A binder for this winged helix DNA-binding domain-containing protein from Actinomycetes faces a chemically mixed surface. Leucine, phenylalanine and alanine side chains on the target's helices lie beside lysine, arginine and glutamate, so nonpolar surface must be covered without burying charges that have no partner.

Target sequence: MSDLDPIIHPLNRFKICATLNAFGATQGGEVNREMKFAMLRDRTELSDATLSKQLGALEQAGYVTRFREYGTSRAKDSVWVALTEQGKIAFDGHLAALKALAEG

Starting minibinder, 79 residues: SEEEEGERLYRYVLRELARAMGPRAARRGAEHFLRYLREEGEEERLYELAADFLYYVLAMLGFAPLESFLEAARRARRR

Modelled complex:
């Protein structure tokens, strides 16, 4: 029934969504959690540039959100990332579609 | 070589997927990713990329922790 999500299916974006999901970095539930950009980068093994570009595509689709947390100086700024409620639903649907395709 | 490493990792991951969901479903899923990657023009890194896909699927279905996969992949690539 569900189709593969063409936004999530490319490997780098699949890795990003899967990692956020595994870490529980989601919004819209009773407890919102976020994942630091640096941790997400390390876990996905992507470069800064690739991760930023792929997050941009996911954000434009409404699947992730980013926000900046400022420190006492701007050199200590942190970027945090989470799946939106829509992104979590889309990822779960994508995974179900992959499973159904394999089981066939 | 890097091609040989990718093929070894792919065969390992495919075996783990077969243990988790059965050999027919595993082969069917793996063949889908191979076809997808060929259509995307990834012929030269085909098995390496397919292994990555399948590893993440194993992790998301709960058959392997994602951290263990990342460690194994780093070890395989250094060889």
């Amino acid at each position: 029934m569900s189709d593969l999500d063409p936004i999530i299916h490319p490997l780098n974006r699949f890795k990003i969504c899967a990692t956020l999901n595994a870490f529980g970095a989601t919004q819209g539930g009773e407890v919102n959690r976020e994942m630091k950009f640096a941790m997400l980068r390390d876990r996905t093994e992507l470069s800064d540039a690739t991760l930023s570009k792929q997050l941009g595509a996911l954000e434009q689709a409404g699947y992730v959100t980013r926000f900046r947390e400022y420190g006492t100086s701007r050199a200590k700024d942190s970027v945090w990332v989470a799946l939106t409620e829509q992104g979590k639903i889309a990822f779960d649907g994508h995974l179900a579609a992959l499973k159904a395709l394999a089981e066939g | 070589s890097e091609e040989e490493e990718g093929e070894r990792l792919y065969r390992y991951v495919l075996r783990e997927l077969a243990r988790a969901m059965g050999p027919r479903a595993a082969r069917r899923g793996a063949e889908h990713f191979l076809r997808y990657l060929r259509e995307e023009g990834e012929e030269e890194r085909l098995y390496e990329l397919a292994a990555d896909f399948l590893y993440y699927v194993l992790a998301m279905l709960g058959f392997a922790p994602l951290e263990s996969f990342l460690e194994a992949a780093r070890r395989a690539r250094r060889r």

All structures and effects on binding are computed by a structure prediction model, and none is measured. In the starting design, binder helix 2 lies against target His9, Leu98, Leu101 and Ala102, while helix 3 covers a patch that includes target Leu11, Phe14, Lys15 and Ala18. The following loop and helix 4 reach target Arg43 and Glu45. Each candidate introduces mutations into the incumbent, the best binder design so far, and is compared with it.

## Candidate 1

Following Gly29→Leu and Phe33→Tyr, both in helix 2, predicted binding is greatly enhanced. Phe33 rests against target His9 and Leu98; tyrosine keeps the His9 contact and hydrogen bonds to the target backbone at His9 and Leu11. Gly29 only grazes target Ala102, whereas leucine also brushes Leu98 and Leu101. The added hydroxyl may anchor the helix, and leucine may stabilize it, but the two effects are not separated. This candidate becomes the incumbent.

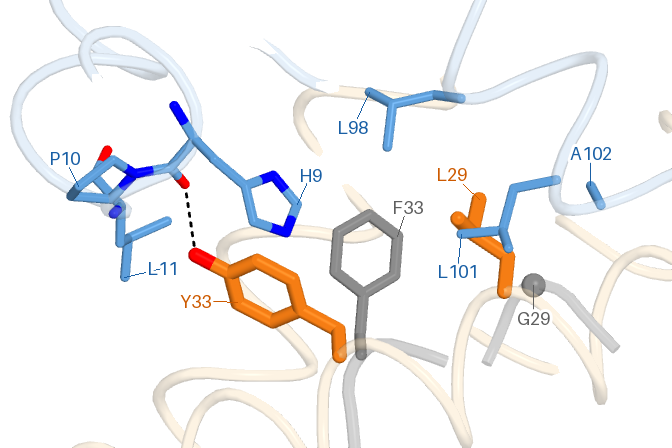
Phe33→Tyr and Gly29→Leu near target His9, Leu11, Leu98 and Ala102, with old side chains gray, new ones orange and target residues blue. Dashes in these pictures mark polar contacts in a single prediction; the description keeps to bonds found in a majority of the models.

## Candidate 2

Upon Ala25→Leu in helix 2 and Leu70→Val in helix 4, the complex is predicted to form much less readily. Leu25 extends alanine's contact with target Ala102 to Glu103, but binder Arg28 loses its hydrogen bonds to the backbone of both. Leu70 lies against target Glu45, which the shorter valine scarcely reaches. Crowding near binder Arg28 and looser packing at helix 4 may both contribute. Neither mutation is kept.

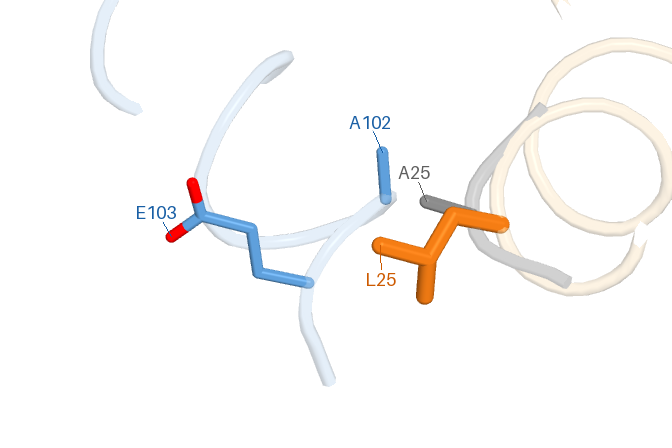
Ala25→Leu beside target Ala102 and Glu103.

## Candidate 3

Introduced into the incumbent, Tyr33→Trp in helix 2 with Asp52→Arg and Leu61→Ala in helix 3 produces a large loss in predicted binding. The binder cannot be placed reliably, so only the former contacts offer clues. Tryptophan lacks the hydroxyl that bonds to the target backbone, arginine puts a positive charge where aspartate pairs with target Lys15, and alanine shortens the side chain meeting target Lys99. The incumbent stands.

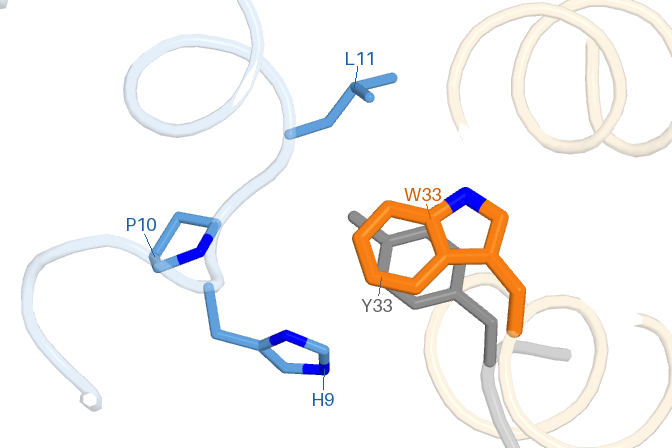
Tyr33→Trp with target His9, Pro10 and Leu11.

## Candidate 4

Following Arg28→Asn in helix 2 and Phe53→Met in helix 3, modelled binding is reduced. Arginine bonds to the target backbone at Ala102 and Glu103, but the shorter asparagine reaches only Ala102. Methionine contacts target Leu11 instead of Phe14 and Leu98, which an aromatic ring may bridge better. Binder Tyr33 also loses both backbone hydrogen bonds, although binder His32 gains a bond to target His9. The pair is discarded.

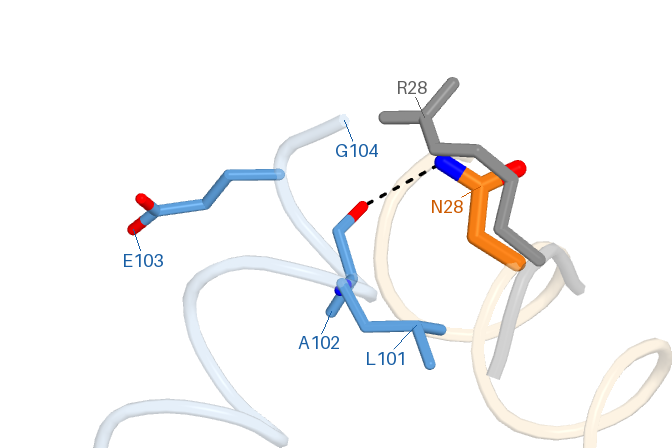
Arg28→Asn alongside target Leu101 through Gly104.

## Candidate 5

With Tyr36→Asn in helix 2 and Met60→Val in helix 3, the complex is expected to form far less readily. The Tyr36 ring covers target His9 and Pro10, whereas asparagine only skims His9, and binder Tyr33 loses its bond to that residue's backbone. Valine retains methionine's target partners, Ala18, Phe91 and Leu95. The contacts suggest a cost from removing the ring, although valine's poorer helix propensity could also matter. The incumbent is retained.

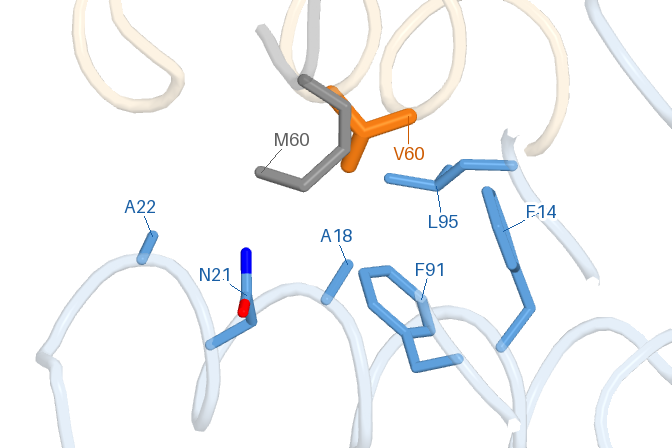
Met60→Val among target Phe14, Ala18, Phe91 and Leu95.

## Candidate 6

Placed in the incumbent, Leu29→Asp and Tyr36→Ile in helix 2 with Asp52→Ala in helix 3 cause a large predicted loss in binding. No dependable model of the complex emerges. Plausible costs are a carboxylate near target Leu98 and Leu101, removal of the ring over target His9 and Pro10, and loss of the salt bridge to target Lys15. None of these mutations is carried forward.

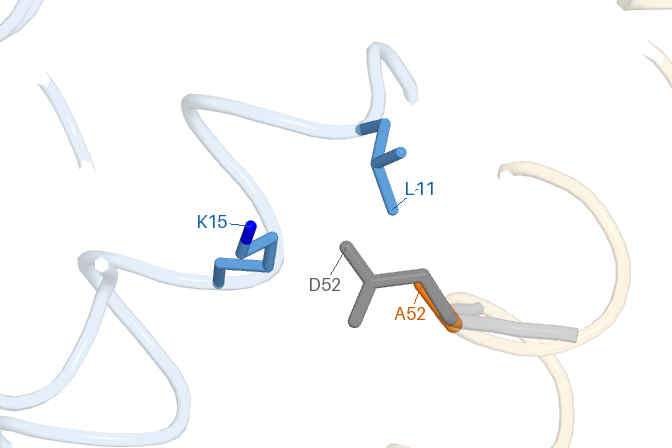
Asp52→Ala near target Leu11 and Lys15, with the candidate laid onto the incumbent's pose.

## Candidate 7

Following Tyr33→Phe in helix 2 and Ser68→Gly in the loop, computed binding is reduced. Phenylalanine returns to target His9 and Leu98 without the backbone hydrogen bonds, and glycine gives up serine's faint contact with target Glu45. Binder Tyr56 also loses its bond to the backbone of target Arg43. The result supports a role for the Tyr33 hydroxyl, though a more flexible loop is another explanation. The incumbent stays.

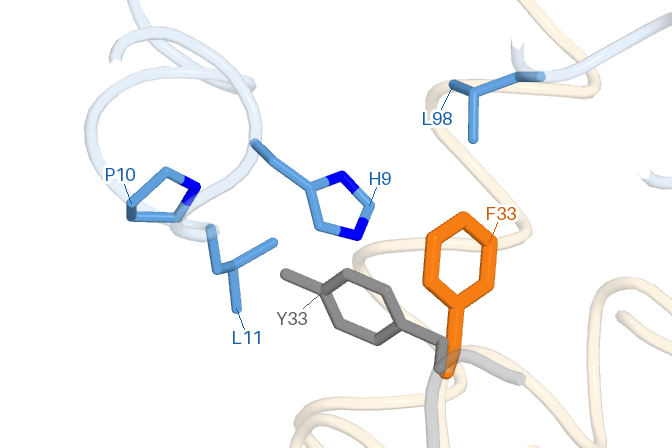
Tyr33→Phe beside target His9, Pro10, Leu11 and Leu98.

## Candidate 8

Upon the loop mutations Leu66→Gln and Ser68→Val, the complex is predicted to form less readily. Leu66 rests on target Thr19 and Ser68 grazes target Glu45, but neither replacement holds a persistent contact. Binder Arg74 and Arg77 gain salt bridges to target Glu45, which apparently do not compensate for the disengaged loop. Both mutations are dropped.

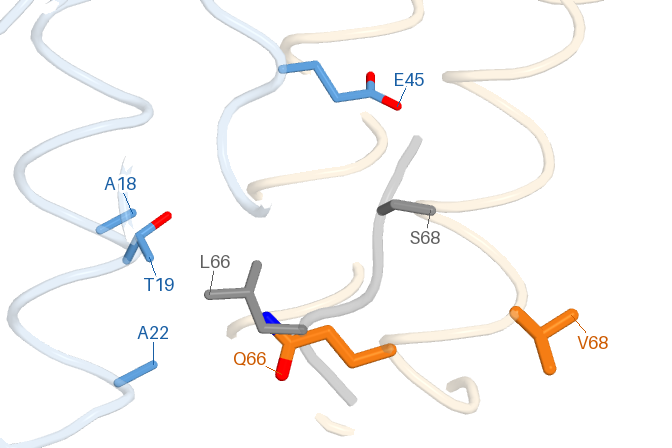
Leu66→Gln and Ser68→Val with target Ala18, Thr19, Ala22 and Glu45.

## Candidate 9

Introduced into the incumbent, Glu31→Asp in helix 2 and Phe53→Tyr in helix 3 produce essentially no net change in predicted binding. Position 31 has no lasting target contact in either form. Tyr53 keeps a ring against target Phe14 while exchanging target Leu98 for Leu11, and preserving that aromatic contact may explain the tolerance. The incumbent is not replaced.

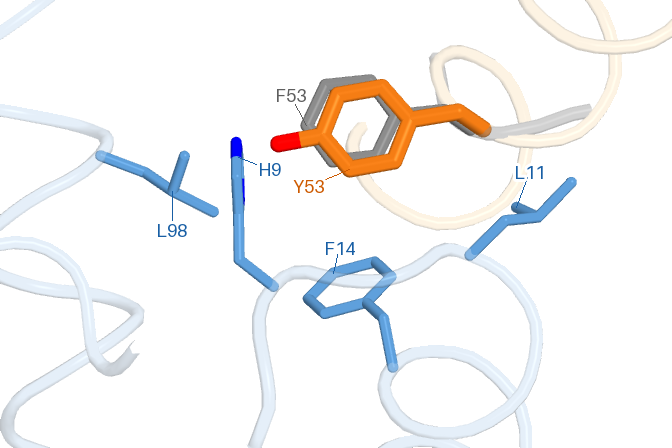
Phe53→Tyr among target His9, Leu11, Phe14 and Leu98.

## Candidate 10

Following His32→Tyr in helix 2, Tyr56→Glu in helix 3 and Ser68→Asn in the loop, predicted binding is sharply reduced. The new arrangement is too uncertain to assign contacts. In the incumbent, His32 meets target Leu4 and Leu101, Tyr56 spans target Phe14, Lys15 and Ala18, and Ser68 is peripheral. Glutamate probably suits the largely nonpolar surface under Tyr56 poorly, but the other mutations may share the cost. All are discarded.

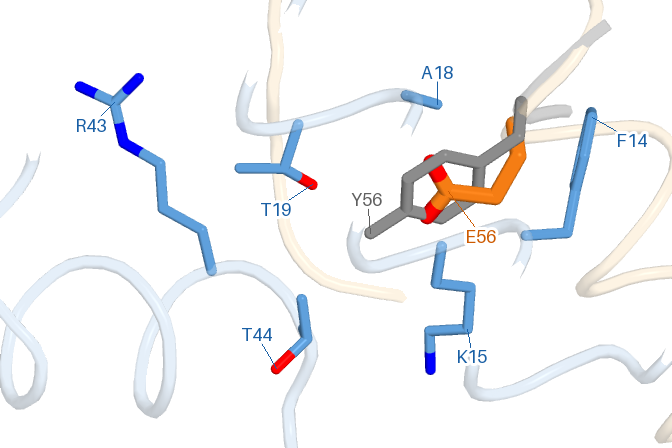
Tyr56→Glu near target Phe14, Lys15, Ala18 and Arg43.

## Candidate 11

With Leu66→Tyr and Ser68→Tyr in the loop, the complex is expected to form much less readily. Tyr66 leaves leucine's place on target Thr19 to lie against target Arg43 and bond to its backbone, while Tyr68 loses serine's light touch on target Glu45. These contacts do not explain so large a loss. The incumbent remains.

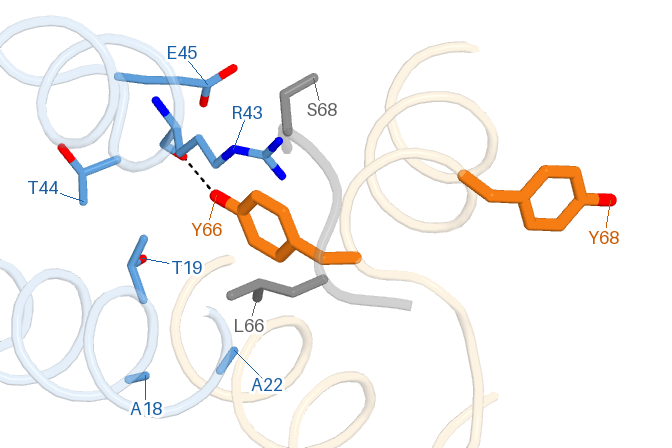
Leu66→Tyr and Ser68→Tyr near target Thr19, Arg43 and Glu45.

## Candidate 12

Placed in helix 3 of the incumbent, Phe53→Pro and Leu61→Phe produce a loss in modelled binding. Proline keeps the contact with target Phe14 but trades Leu98 for Leu11, and Phe61 adds target Leu95 to leucine's Lys99 contact. Binder Tyr33 loses both backbone hydrogen bonds, and binder Leu49 leaves target Leu11. Proline, which has no backbone amide hydrogen, may distort the helix and shift its neighbours. The candidate is set aside.

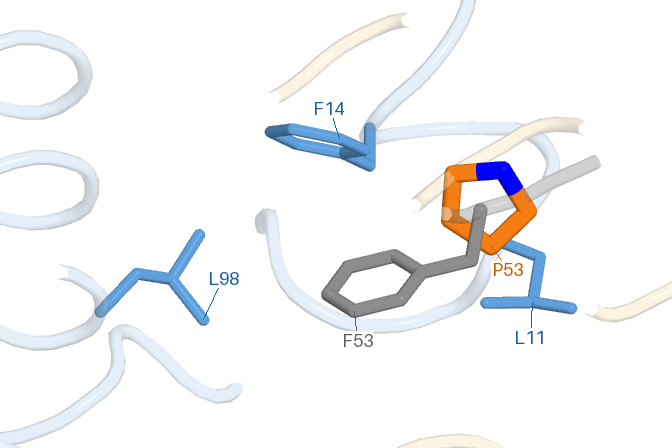
Phe53→Pro beside target Leu11, Phe14 and Leu98.

## Candidate 13

Following Leu61→Phe in helix 3 and Leu70→Ser in helix 4, predicted binding is enhanced. The larger Phe61 reaches target Leu98 as well as Lys99, and binder Leu29 settles onto target Leu98 and Ala102. Where Leu70 merely leans on target Glu45, serine hydrogen bonds to it through both backbone and side chain, plausibly a better match for a carboxylate. Either mutation may drive the gain, which survives the loss of the bond from binder Tyr33 to target His9. Both enter the new incumbent.

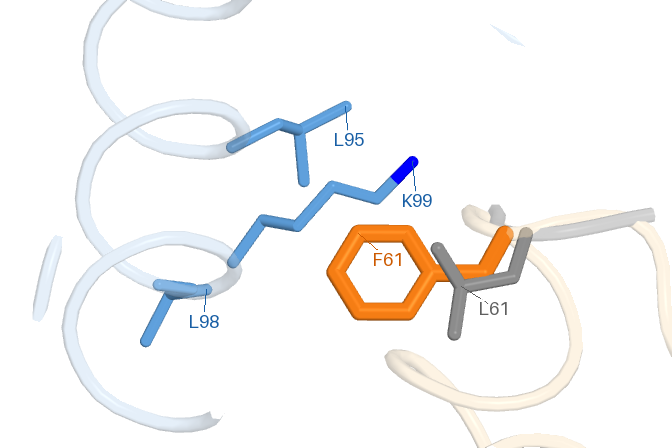
Leu61→Phe with target Leu95, Leu98 and Lys99.

## Candidate 14

Upon Tyr56→Leu and Phe61→Thr in helix 3, the complex is predicted to form far less readily. Leucine retains target Phe14 and Lys15 but loses tyrosine's contact with Ala18 and its bond to the Arg43 backbone. Threonine withdraws from target Leu98 and Lys99. Binder Asp52 also loses its salt bridge to target Lys15, and binder Val57 leaves target Phe14, suggesting that much of the helix sits less snugly. Neither mutation is kept.

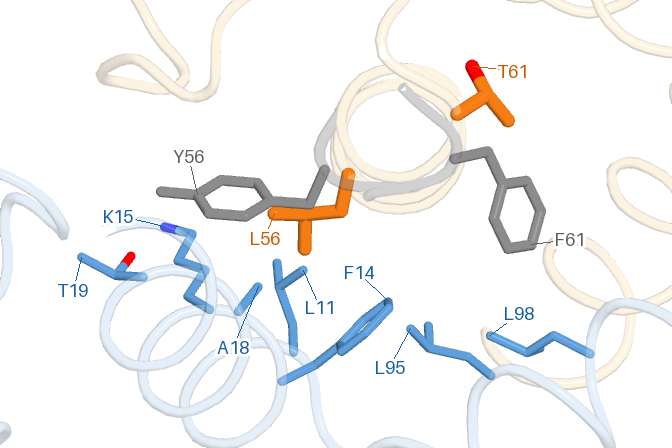
Tyr56→Leu and Phe61→Thr among target Phe14, Lys15, Ala18 and Leu98.

## Candidate 15

Introduced into the incumbent, Tyr56→Trp and Phe61→Gly produce a loss in computed binding. Tryptophan adds target Thr19 to tyrosine's packing partners but forfeits the bond to target Arg43. Glycine abandons target Leu98 and Lys99, and binder Leu29 and Leu66 also lose packing. The missing Phe61 ring, along with glycine's tendency to weaken helices, may outweigh any benefit from tryptophan. The incumbent stands.

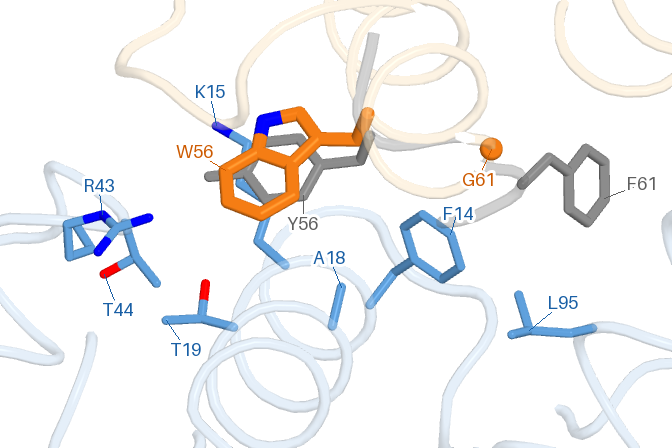
Tyr56→Trp and Phe61→Gly with target Phe14, Lys15, Thr19 and Leu95.

## Candidate 16

Following Ala25→Arg in helix 2 with Asp52→Gln and Tyr56→Ile in helix 3, predicted binding is enhanced. Arg25 keeps alanine's contact with target Ala102 and adds a salt bridge to Glu103. Gln52 still lies against target Leu11 and Lys15, with a hydrogen bond replacing the Lys15 salt bridge. Ile56 retains only target Phe14 and Lys15, as Leu56 does in candidate 14. Binder His32 and Tyr33 each gain a hydrogen bond to target His9. The added polar contacts may account for the gain, though no mutation is isolated. All three are carried forward.

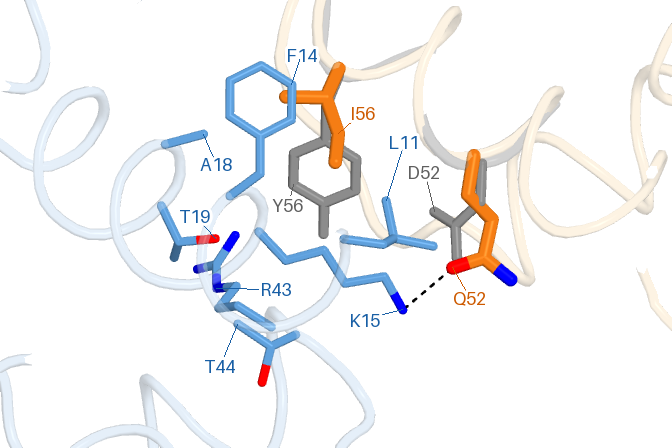
Tyr56→Ile and Asp52→Gln near target Leu11, Phe14, Lys15 and Arg43.

## The resulting design

Candidate 16 ranks best overall, with predicted binding far above that of the start and a confidently modelled interface. It carries Ala25→Arg, Gly29→Leu, Phe33→Tyr, Asp52→Gln, Tyr56→Ile, Leu61→Phe and Leu70→Ser.

Final sequence: SEEEEGERLYRYVLRELARAMGPRRARRLAEHYLRYLREEGEEERLYELAAQFLYIVLAMFGFAPLESFSEAARRARRR

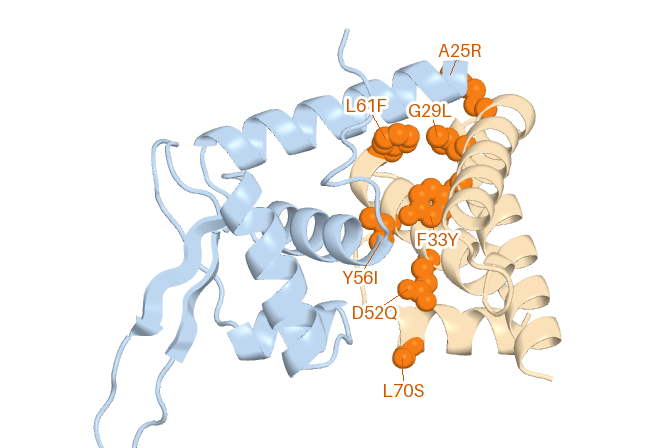
The final complex, with the target pale blue, the binder pale orange and side chains that differ from the start as orange spheres.

Because mutations are tested in groups, preferences at single positions remain inferences. The predictions favor a nonpolar core on the binder: an aromatic ring at 53 and a hydrophobic residue, not necessarily aromatic, at 56 against target Phe14; Met60 against target Ala18, Phe91 and Leu95; and Leu29 and Phe61 around target Leu98. Binder Tyr36 and Leu66 extend this packing. Around the core, they favor polar partners: binder Tyr33 for the target backbone at His9 and Leu11, a hydrogen bond acceptor at 52 for target Lys15, arginines at 25 and 28 near target Ala102 and Glu103, and serine at 70 for target Glu45. They disfavor combinations that put acidic residues at binder positions 29 or 56, a positive charge at 52, proline at 53 or a small residue at 61, or that replace Tyr33, Tyr36 or Leu66.